# A nanobody interface on an actinomycete NIPSNAP domain

The site considered here, on a NIPSNAP domain-containing protein from Actinomycetes, poses a problem of mixed chemistry. Its helices carry arginines beside small nonpolar side chains, while a neighbouring loop and strand expose backbone polar groups. A binder must cover the nonpolar surface while finding partners for the charges and hydrogen-bonding groups around it.

Target sequence: MIAELRFYTITPGHTQALLDQFTNTSLPLFAKHGIAAGGPWLRRLTKGEQLVYLLEFADEDDRQRRWTAFREDPEWREVVASGAGQVPHVAGSEIVELIR

Starting nanobody (VHH) sequence: QVQLVESGGGLVQPGGSLRLSCAASGFIFSDSFMNWYRQVPGQGLEWVTSISDKGKTKYADSVKGRFTVSRDNPKSTVSLQMNSLKPEDTGVYYCMALALSRGQGYHWGQGTQVTVSS

Folding the sequences together gives this model.
Amino acid sequence: MIAELRFYTITPGHTQALLDQFTNTSLPLFAKHGIAAGGPWLRRLTKGEQLVYLLEFADEDDRQRRWTAFREDPEWREVVASGAGQVPHVAGSEIVELIR
Amino acid sequence: QVQLVESGGGLVQPGGSLRLSCAASGFIFSDSFMNWYRQVPGQGLEWVTSISDKGKTKYADSVKGRFTVSRDNPKSTVSLQMNSLKPEDTGVYYCMALALSRGQGYHWGQGTQVTVSS
């Protein structure tokens, strides 16, 4: 099993907007593609906040297959395209891979 | 490590031109949406333009017709040709990648200063 522990540094003032996008758009898309998701959680930093969530995959082949399908999903690509012209809710991201 | 390095900024007179470049490494560049943003003094970030992984472009109304974004996937670069520059185009220009391979990642460069002044 492979997990991705994912950290999004939140653009100042965008916490609720990012939570809404994650809950209403990201989680349904993960479910559509059979990607098990945990969270989200908010992590408080000395300066600002991060949104933290966990994704799980059965193995490397499963991870590759799920991400390839997700990347090509017309629904997801429309979400990405509709974000053009806006200041993004995420100012940076980090992914920590976990294996067991 | 993901790196985005902008270059090509400088001081230019109104009506002049500059070409910005962003060199990318540490991710599959062909599987990315690339963006240019600018930080105007005393304001937040302003979106300038985007180019999709398939080459489709979008522009802010304030730059449409004057700016052209392009990408060179073999060289892992995105460029911004800026013509007919105005004082209001002054700011720090940032390259931003939405890297889609191996899960989505958001990455920013350090920025390059553009100053349009007589």
């Amino acid at each position: 099993m492979i997990a991705e522990l994912r950290f999004y540094t939140i653009t100042p003032g965008h916490t609720q907007a990012l939570l809404d996008q994650f809950t209403n758009t990201s989680l349904p898309l993960f479910a559509k593609h059979g990607i098990a998701a945990g969270g989200p959680w908010l992590r408080r930093l000395t300066k600002g906040e991060q949104l933290v969530y966990l994704l799980e995959f059965a193995d490397e082949d499963d991870r590759q297959r799920r991400w390839t399908a997700f990347r090509e999903d017309p629904e997801w690509r429309e979400v990405v395209a509709s974000g053009a012209g806006q200041v993004p809710h995420v100012a940076g991201s980090e992914i920590v891979e976990l294996i067991r | 490590q993901v790196q985005l390095v902008e270059s090509g900024g400088g001081l230019v007179q109104p009506g002049g031109s500059l070409r910005l470049s962003c060199a990318a490494s540490g991710f599959i560049f062909s599987d990315s949406f690339m963006n240019w943003y600018r930080q105007v003094p005393g304001q937040g970030l302003e979106w300038v333009t985007s180019i999709s992984d398939k080459g489709k472009t979008k522009y802010a109304d304030s730059v449409k017709g004057r700016f052209t974004v392009s990408r060179d996937n073999p060289k892992s670069t995105v460029s911004l040709q800026m013509n007919s520059l105005k004082p209001e185009d002054t700011g720090v220009y940032y390259c931003m990648a939405l890297a889609l391979s191996r899960g989505q990642g958001y990455h920013w460069g350090q920025g390059t200063q553009v100053t349009v002044s007589s």

Residues are numbered sequentially along each chain, without an antibody numbering scheme. All complexes described are computational models, and the binding outcomes drawn from them are predicted, not measured.

In the starting model, binder Asp31 (CDR1) and Asp53 (CDR2) form salt bridges with target Arg71 and Arg77, respectively. CDR3 reaches the target's strands, and framework residues Tyr37, Trp47 and Trp108 meet the stretch from target Ala84 to Ala91. Each mutant is compared with the parent sequence, meaning the best design up to that point. Mutations always refer to the binder.

## The Val80 patch and the adjoining strand

With L98N in CDR3, predicted binding is unchanged. The leucine packs against target Val80, whereas the polar asparagine only grazes it, and binder Arg102 gains a backbone hydrogen bond to target Arg6. The leucine contact appears dispensable, but the parent sequence is kept.

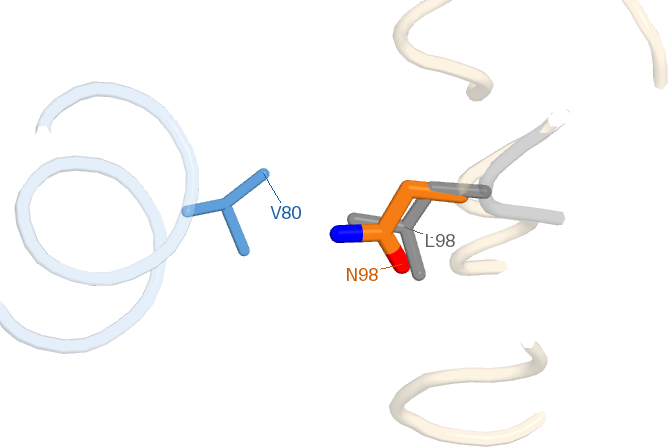
L98N beside target Val80, with the old side chain in gray, the new one in orange and target residues in blue. Only one of the repeated predictions is pictured each time, with dashes for its possible hydrogen bonds; a bond that most other predictions lack is treated as absent in the text.

Combining the CDR3 mutations L100D and Y106K greatly reduces predicted binding, and the mutant has no reliable pose. In the parent, Leu100 rests against target Arg71, while Tyr106 packs against target Tyr8 and Val90 and hydrogen-bonds through its backbone to target Ser93. Placing charges at two packing positions plausibly makes them costly to bury, although neither mutation can be blamed individually.

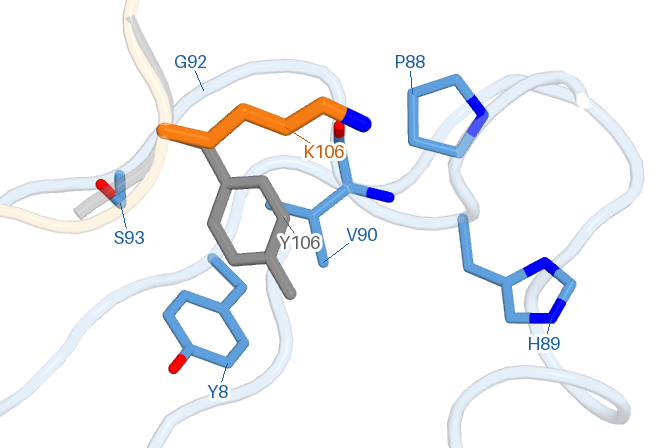
Y106K, overlaid on the parent's pose, near target Tyr8, Pro88, Val90 and Ser93.

The CDR1 mutation F33W improves the modelled interface markedly. Phenylalanine contacts only target Val80, but the larger indole also covers Ala81 and Ala84, suggesting that these small side chains leave room for a broad ring. Elsewhere, binder Tyr106 gains contact with target Pro88, and binder Trp47 loses target Ala84. This mutant becomes the parent sequence.

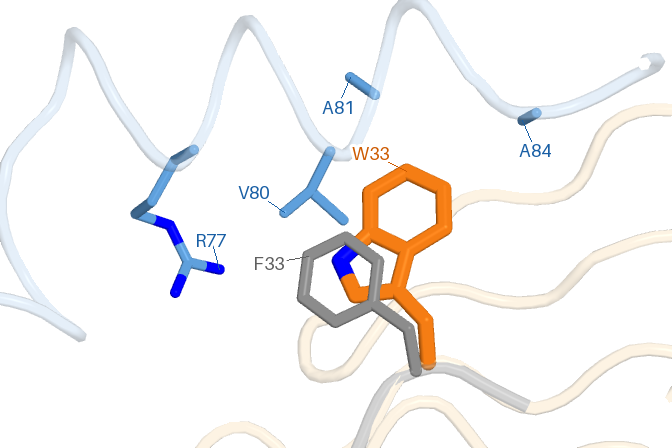
F33W with target Arg77, Val80, Ala81 and Ala84.

When K54R in CDR2 accompanies Y106L in CDR3, predicted binding is improved. Lys54 merely lies near the like charge of target Arg77; arginine stays near it but also packs against it and forms a salt bridge with target Glu72. Leu106 preserves the tyrosine's contacts with target Pro88, Val90 and Ser93, so an aromatic ring seems unnecessary there.

The surrounding contacts also shift. Binder Arg102 gains a salt bridge to target Glu4 and packing against Trp67, and binder Leu100 moves from target Arg71 to Val80. Binder Trp33 and Leu98 lose target Ala84 and Val80, respectively. This comparison cannot divide the credit, and both mutations are carried forward.

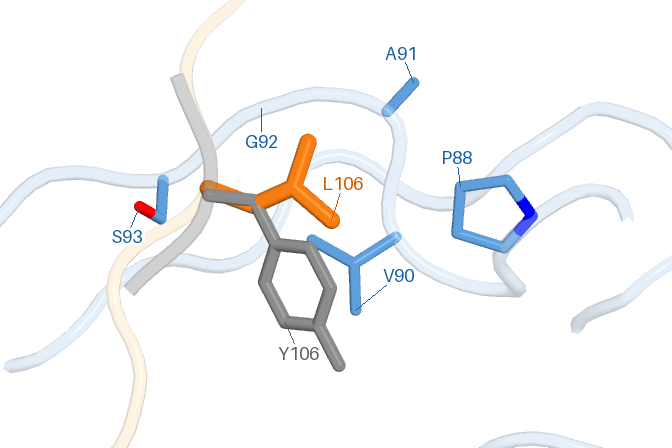
Y106L beside target Pro88 and the Val90 to Ser93 segment.

Predicted binding is also improved by Q104M in CDR3. In the current parent, the glutamine packs against target Trp76 and makes a backbone hydrogen bond to target Tyr8. Methionine keeps both and reaches target Val90 as well. A flexible nonpolar chain probably suits this hydrophobic setting better than an amide, and Met104 joins the parent sequence.

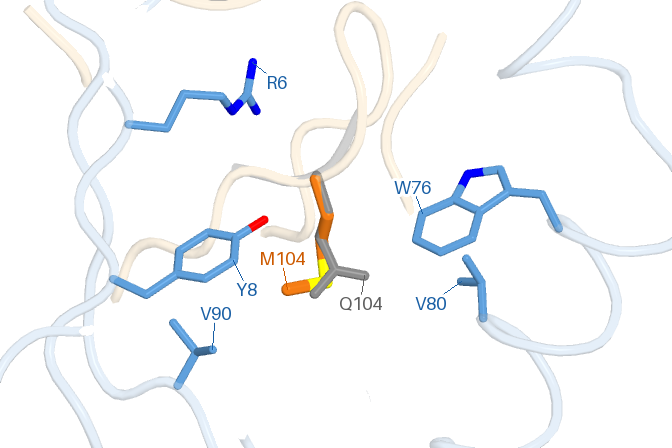
Q104M among target Arg6, Tyr8, Trp76, Val80 and Val90.

The reversion W33F leaves the modelled interface about as good as before. Phenylalanine now covers target Val80 and Ala81, just as tryptophan does, and binder Trp47 regains target Ala84. The earlier advantage of the indole therefore seems to depend on the surrounding sequence. Trp33 is retained.

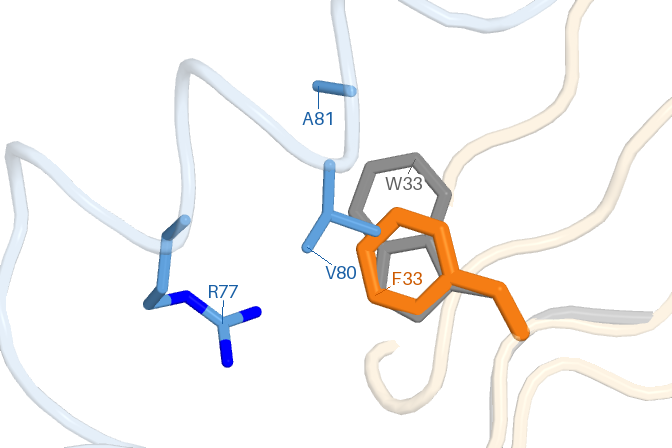
W33F next to target Arg77, Val80 and Ala81.

## Charged residues on the helices and sheet

With D53S in CDR2 and R102Y in CDR3, the modelled interface deteriorates severely, and no dependable pose emerges. The parent's Asp53 pairs with target Arg77. Its Arg102 pairs with target Glu4, packs against Trp67 and makes a backbone hydrogen bond to Arg6, despite lying near the like charge of Arg63. Neither neutral replacement can form a salt bridge, a likely cause, though their effects are not separated.

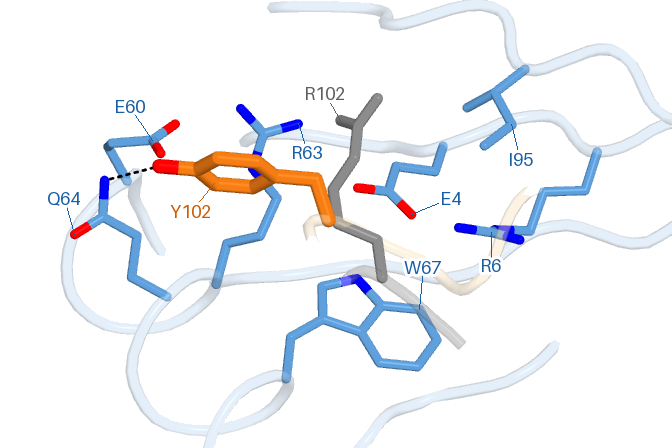
R102Y with nearby target residues including Glu4, Arg6, Arg63 and Trp67.

Restoring lysine through R54K makes no appreciable difference to predicted binding. The salt bridge to target Glu72 and the packing against target Arg77 both disappear, so they seem to contribute little. By inference, Y106L may account for more of the earlier paired gain. The parent keeps Arg54.

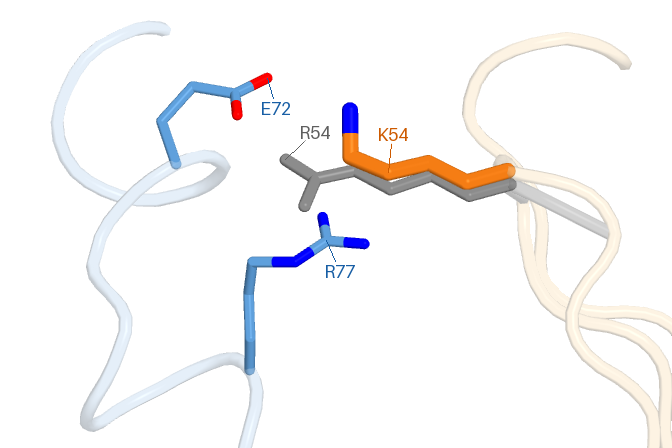
R54K near target Glu72 and Arg77.

Predicted binding is likewise unchanged by D31E in CDR1. Both acids pack against target Arg71 and form a salt bridge with it, so this pairing apparently accommodates an extra methylene group. Asp31 stays.

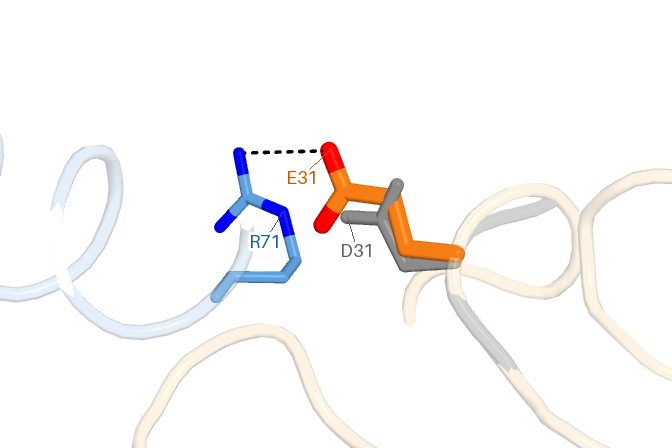
D31E facing target Arg71.

## The CDR3 glycines and the Ser93 strand

G105S has a neutral effect on the modelled interface. Serine, like glycine, only brushes target Ser93, while binder Met104 gains a backbone hydrogen bond to target Arg6 and binder His107 gains contact with target Ser93. A small side chain seems to fit without benefit, and the mutation is not adopted.

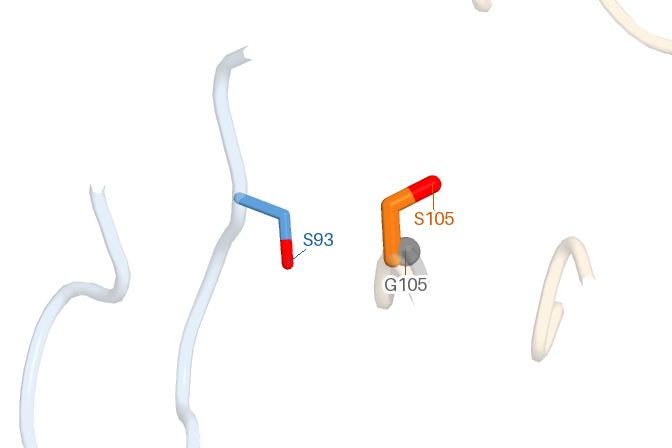
G105S beside target Ser93.

For the mutant carrying R54H and G105H, predicted binding is reduced. His54 lacks the arginine's salt bridge to target Glu72 and scarcely reaches Arg77. His105 hydrogen-bonds to target Ser93 and packs against Ser93, Glu94 and Ile95, but binder Leu106 loses its backbone-to-backbone bond with Ser93. The new side-chain contacts may come at the expense of main-chain pairing, although the loss of positive charge at position 54 could also contribute.

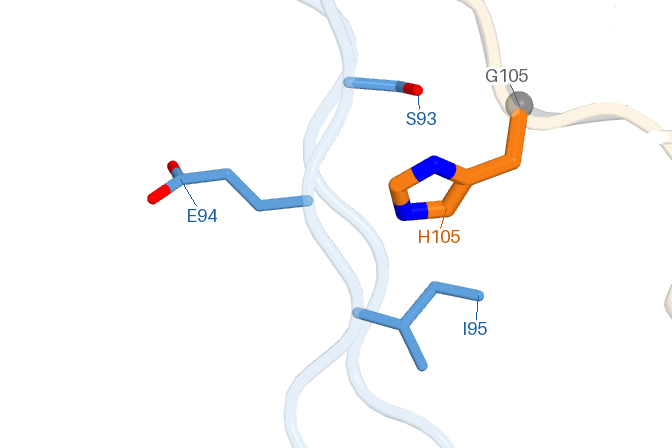
G105H along target Ser93, Glu94 and Ile95.

G105P causes a large fall in predicted binding. Proline gains packing against target Ile95, but binder Met104 loses its backbone bond to target Tyr8, and binder Leu106 loses its backbone-to-backbone bond with target Ser93. Binder Arg102 also leaves target Trp67 and approaches the positive charge of Arg6. The rigid ring probably denies CDR3 the conformation that aligns these groups.

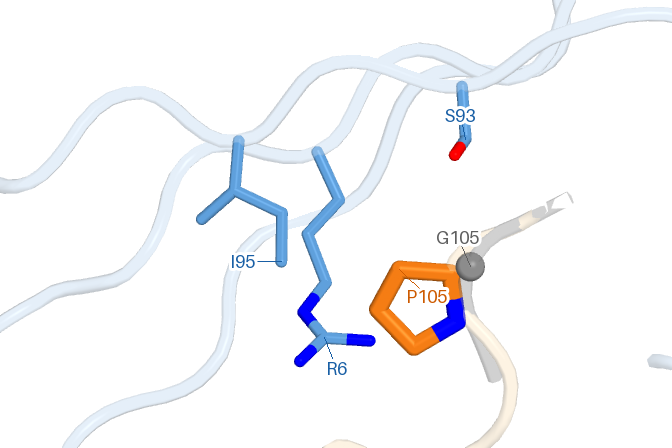
G105P with target Arg6, Ser93 and Ile95.

The modelled interface deteriorates sharply with G103V. The glycine lies in light contact with target Arg6, Trp67, Phe70 and Trp76, whereas valine only skims Arg6 and Ile95. Binder Leu100 shifts from target Val80 to Arg71 and Trp76. A branched side chain may be too bulky for this space, forcing the loop to settle differently.

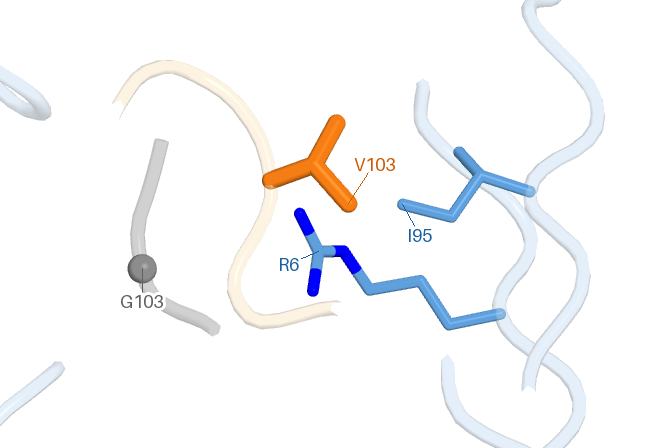
G103V near target Arg6 and Ile95, with the parent binder overlaid on the mutant's pose.

## The Arg71 to Ala81 surface and the Glu4 contact

Under D53E, predicted binding is strongly reduced. Glutamate keeps the negative charge yet loses the salt bridge to target Arg77, and binder Arg54 no longer packs against that residue. Binder Leu106 gains contact with target Ala91, evidently without compensating. In contrast to position 31, this position appears to need the shorter reach of aspartate.

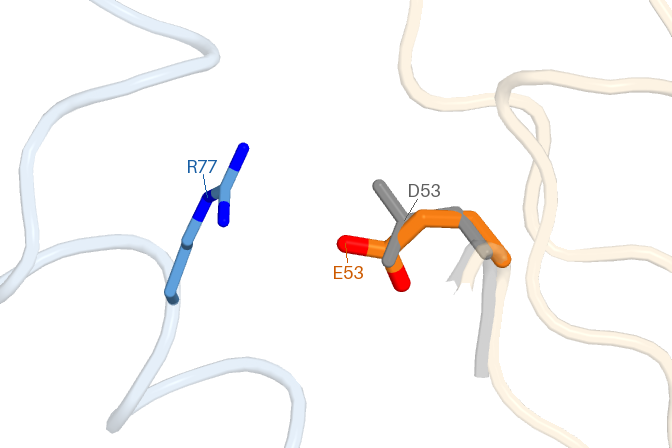
D53E facing target Arg77.

Together, W33Q and R54W make the modelled interface much poorer. Gln33 hardly meets target Val80, where tryptophan covers both Val80 and Ala81. Trp54 loses the salt bridge to target Glu72 and makes little contact with Arg77. Since lysine also forgoes those position 54 contacts without penalty, the missing ring at 33 is a plausible cause, but bulk or lost charge at 54 cannot be excluded.

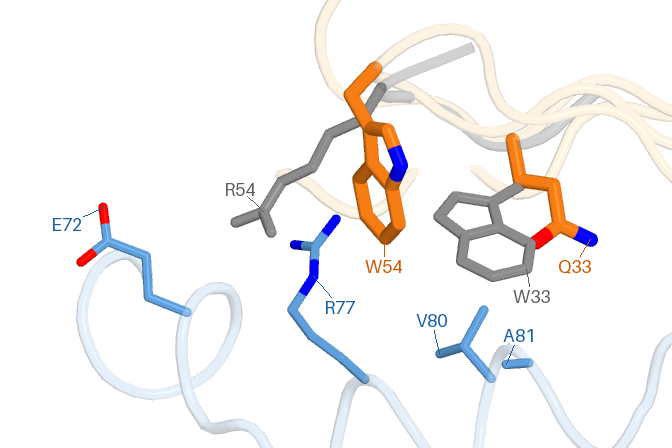
W33Q and R54W with target Glu72, Arg77, Val80 and Ala81.

The pair D31M and D53S reduces predicted binding drastically, leaving the pose uncertain. It removes the binder carboxylates that pair with target Arg71 and Arg77, presumably leaving both charges without counterparts. The cost of neutralising position 31 alone remains unknown.

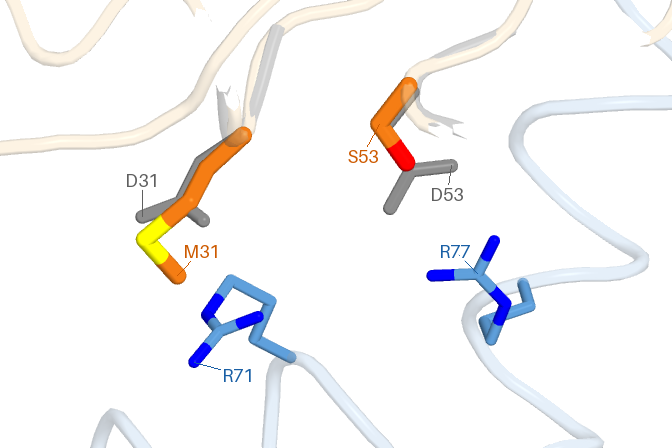
D31M and D53S, overlaid on the parent's pose, beside target Arg71 and Arg77.

With S101P and R102N in CDR3, predicted binding is far lower. Ser101 lightly contacts target Trp67 and Arg71, and proline keeps only the latter. Asn102 still packs against target Trp67 but loses the Glu4 salt bridge and the backbone bond to Arg6, while binder Leu100 leaves target Val80. Escaping the like charge of target Arg63 does not appear to make up for this. Lost charge pairing and a stiffened loop are both possible explanations.

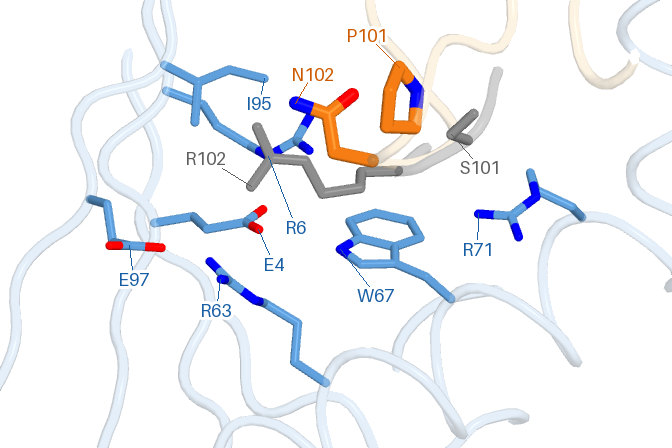
S101P and R102N near target Glu4, Arg6, Arg63, Trp67 and Arg71.

D53Y combined with R102V produces a severe deterioration of the modelled interface, with no trustworthy placement of the binder. Tyrosine cannot replace the ionic bond to target Arg77, and valine has neither the length nor the charge to pair with target Glu4. Again, the two effects cannot be disentangled.

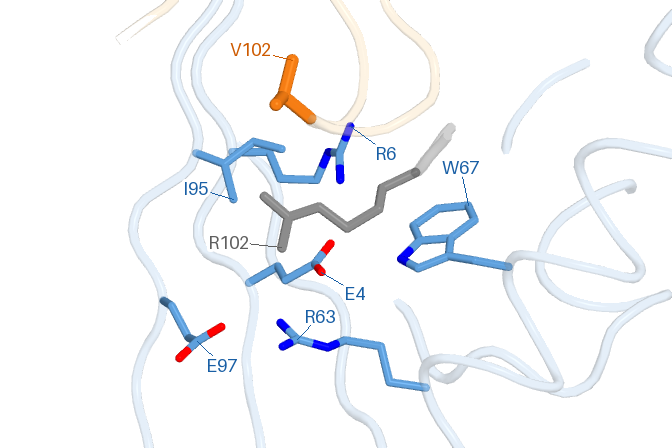
R102V, overlaid on the parent's pose, among target Glu4, Arg6, Arg63, Trp67 and Ile95.

## The interface as a whole

The best design carries F33W, K54R, Q104M and Y106L. Its predicted binding is greatly improved over the starting nanobody, and its interface is modelled with confidence.

Final sequence: QVQLVESGGGLVQPGGSLRLSCAASGFIFSDSWMNWYRQVPGQGLEWVTSISDRGKTKYADSVKGRFTVSRDNPKSTVSLQMNSLKPEDTGVYYCMALALSRGMGLHWGQGTQVTVSS

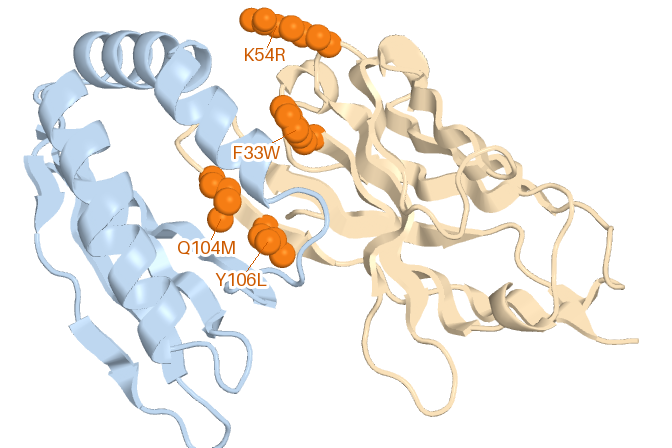
The final complex, with the target in pale blue, the binder in pale orange and the mutated side chains as orange spheres.

The predictions favor a binder that offers aspartate at position 53 to target Arg77, either acid at 31 to target Arg71, and probably arginine at 102 to target Glu4 and Trp67. Arginine and lysine serve equally at 54. For the nonpolar surface, they favor an aromatic ring at 33 over target Val80 and Ala81, methionine at 104 against target Trp76 and Val90, and leucine at 106 against target Pro88 and Val90. Binder Leu100 and the framework contacts of Tyr37, Trp47 and Trp108 complete this surface, though none is varied alone.

The models also favor a CDR3 whose backbone can hydrogen-bond to target Arg6, Tyr8 and Ser93, with glycine at 103 and glycine or serine at 105. They argue against a branched side chain at 103, proline at 105 and a longer acid at 53. On the weaker evidence of paired mutations, they also discourage neutralising the salt bridges at 31, 53 and 102, or placing polar or charged groups at packing positions 33, 100 and 106.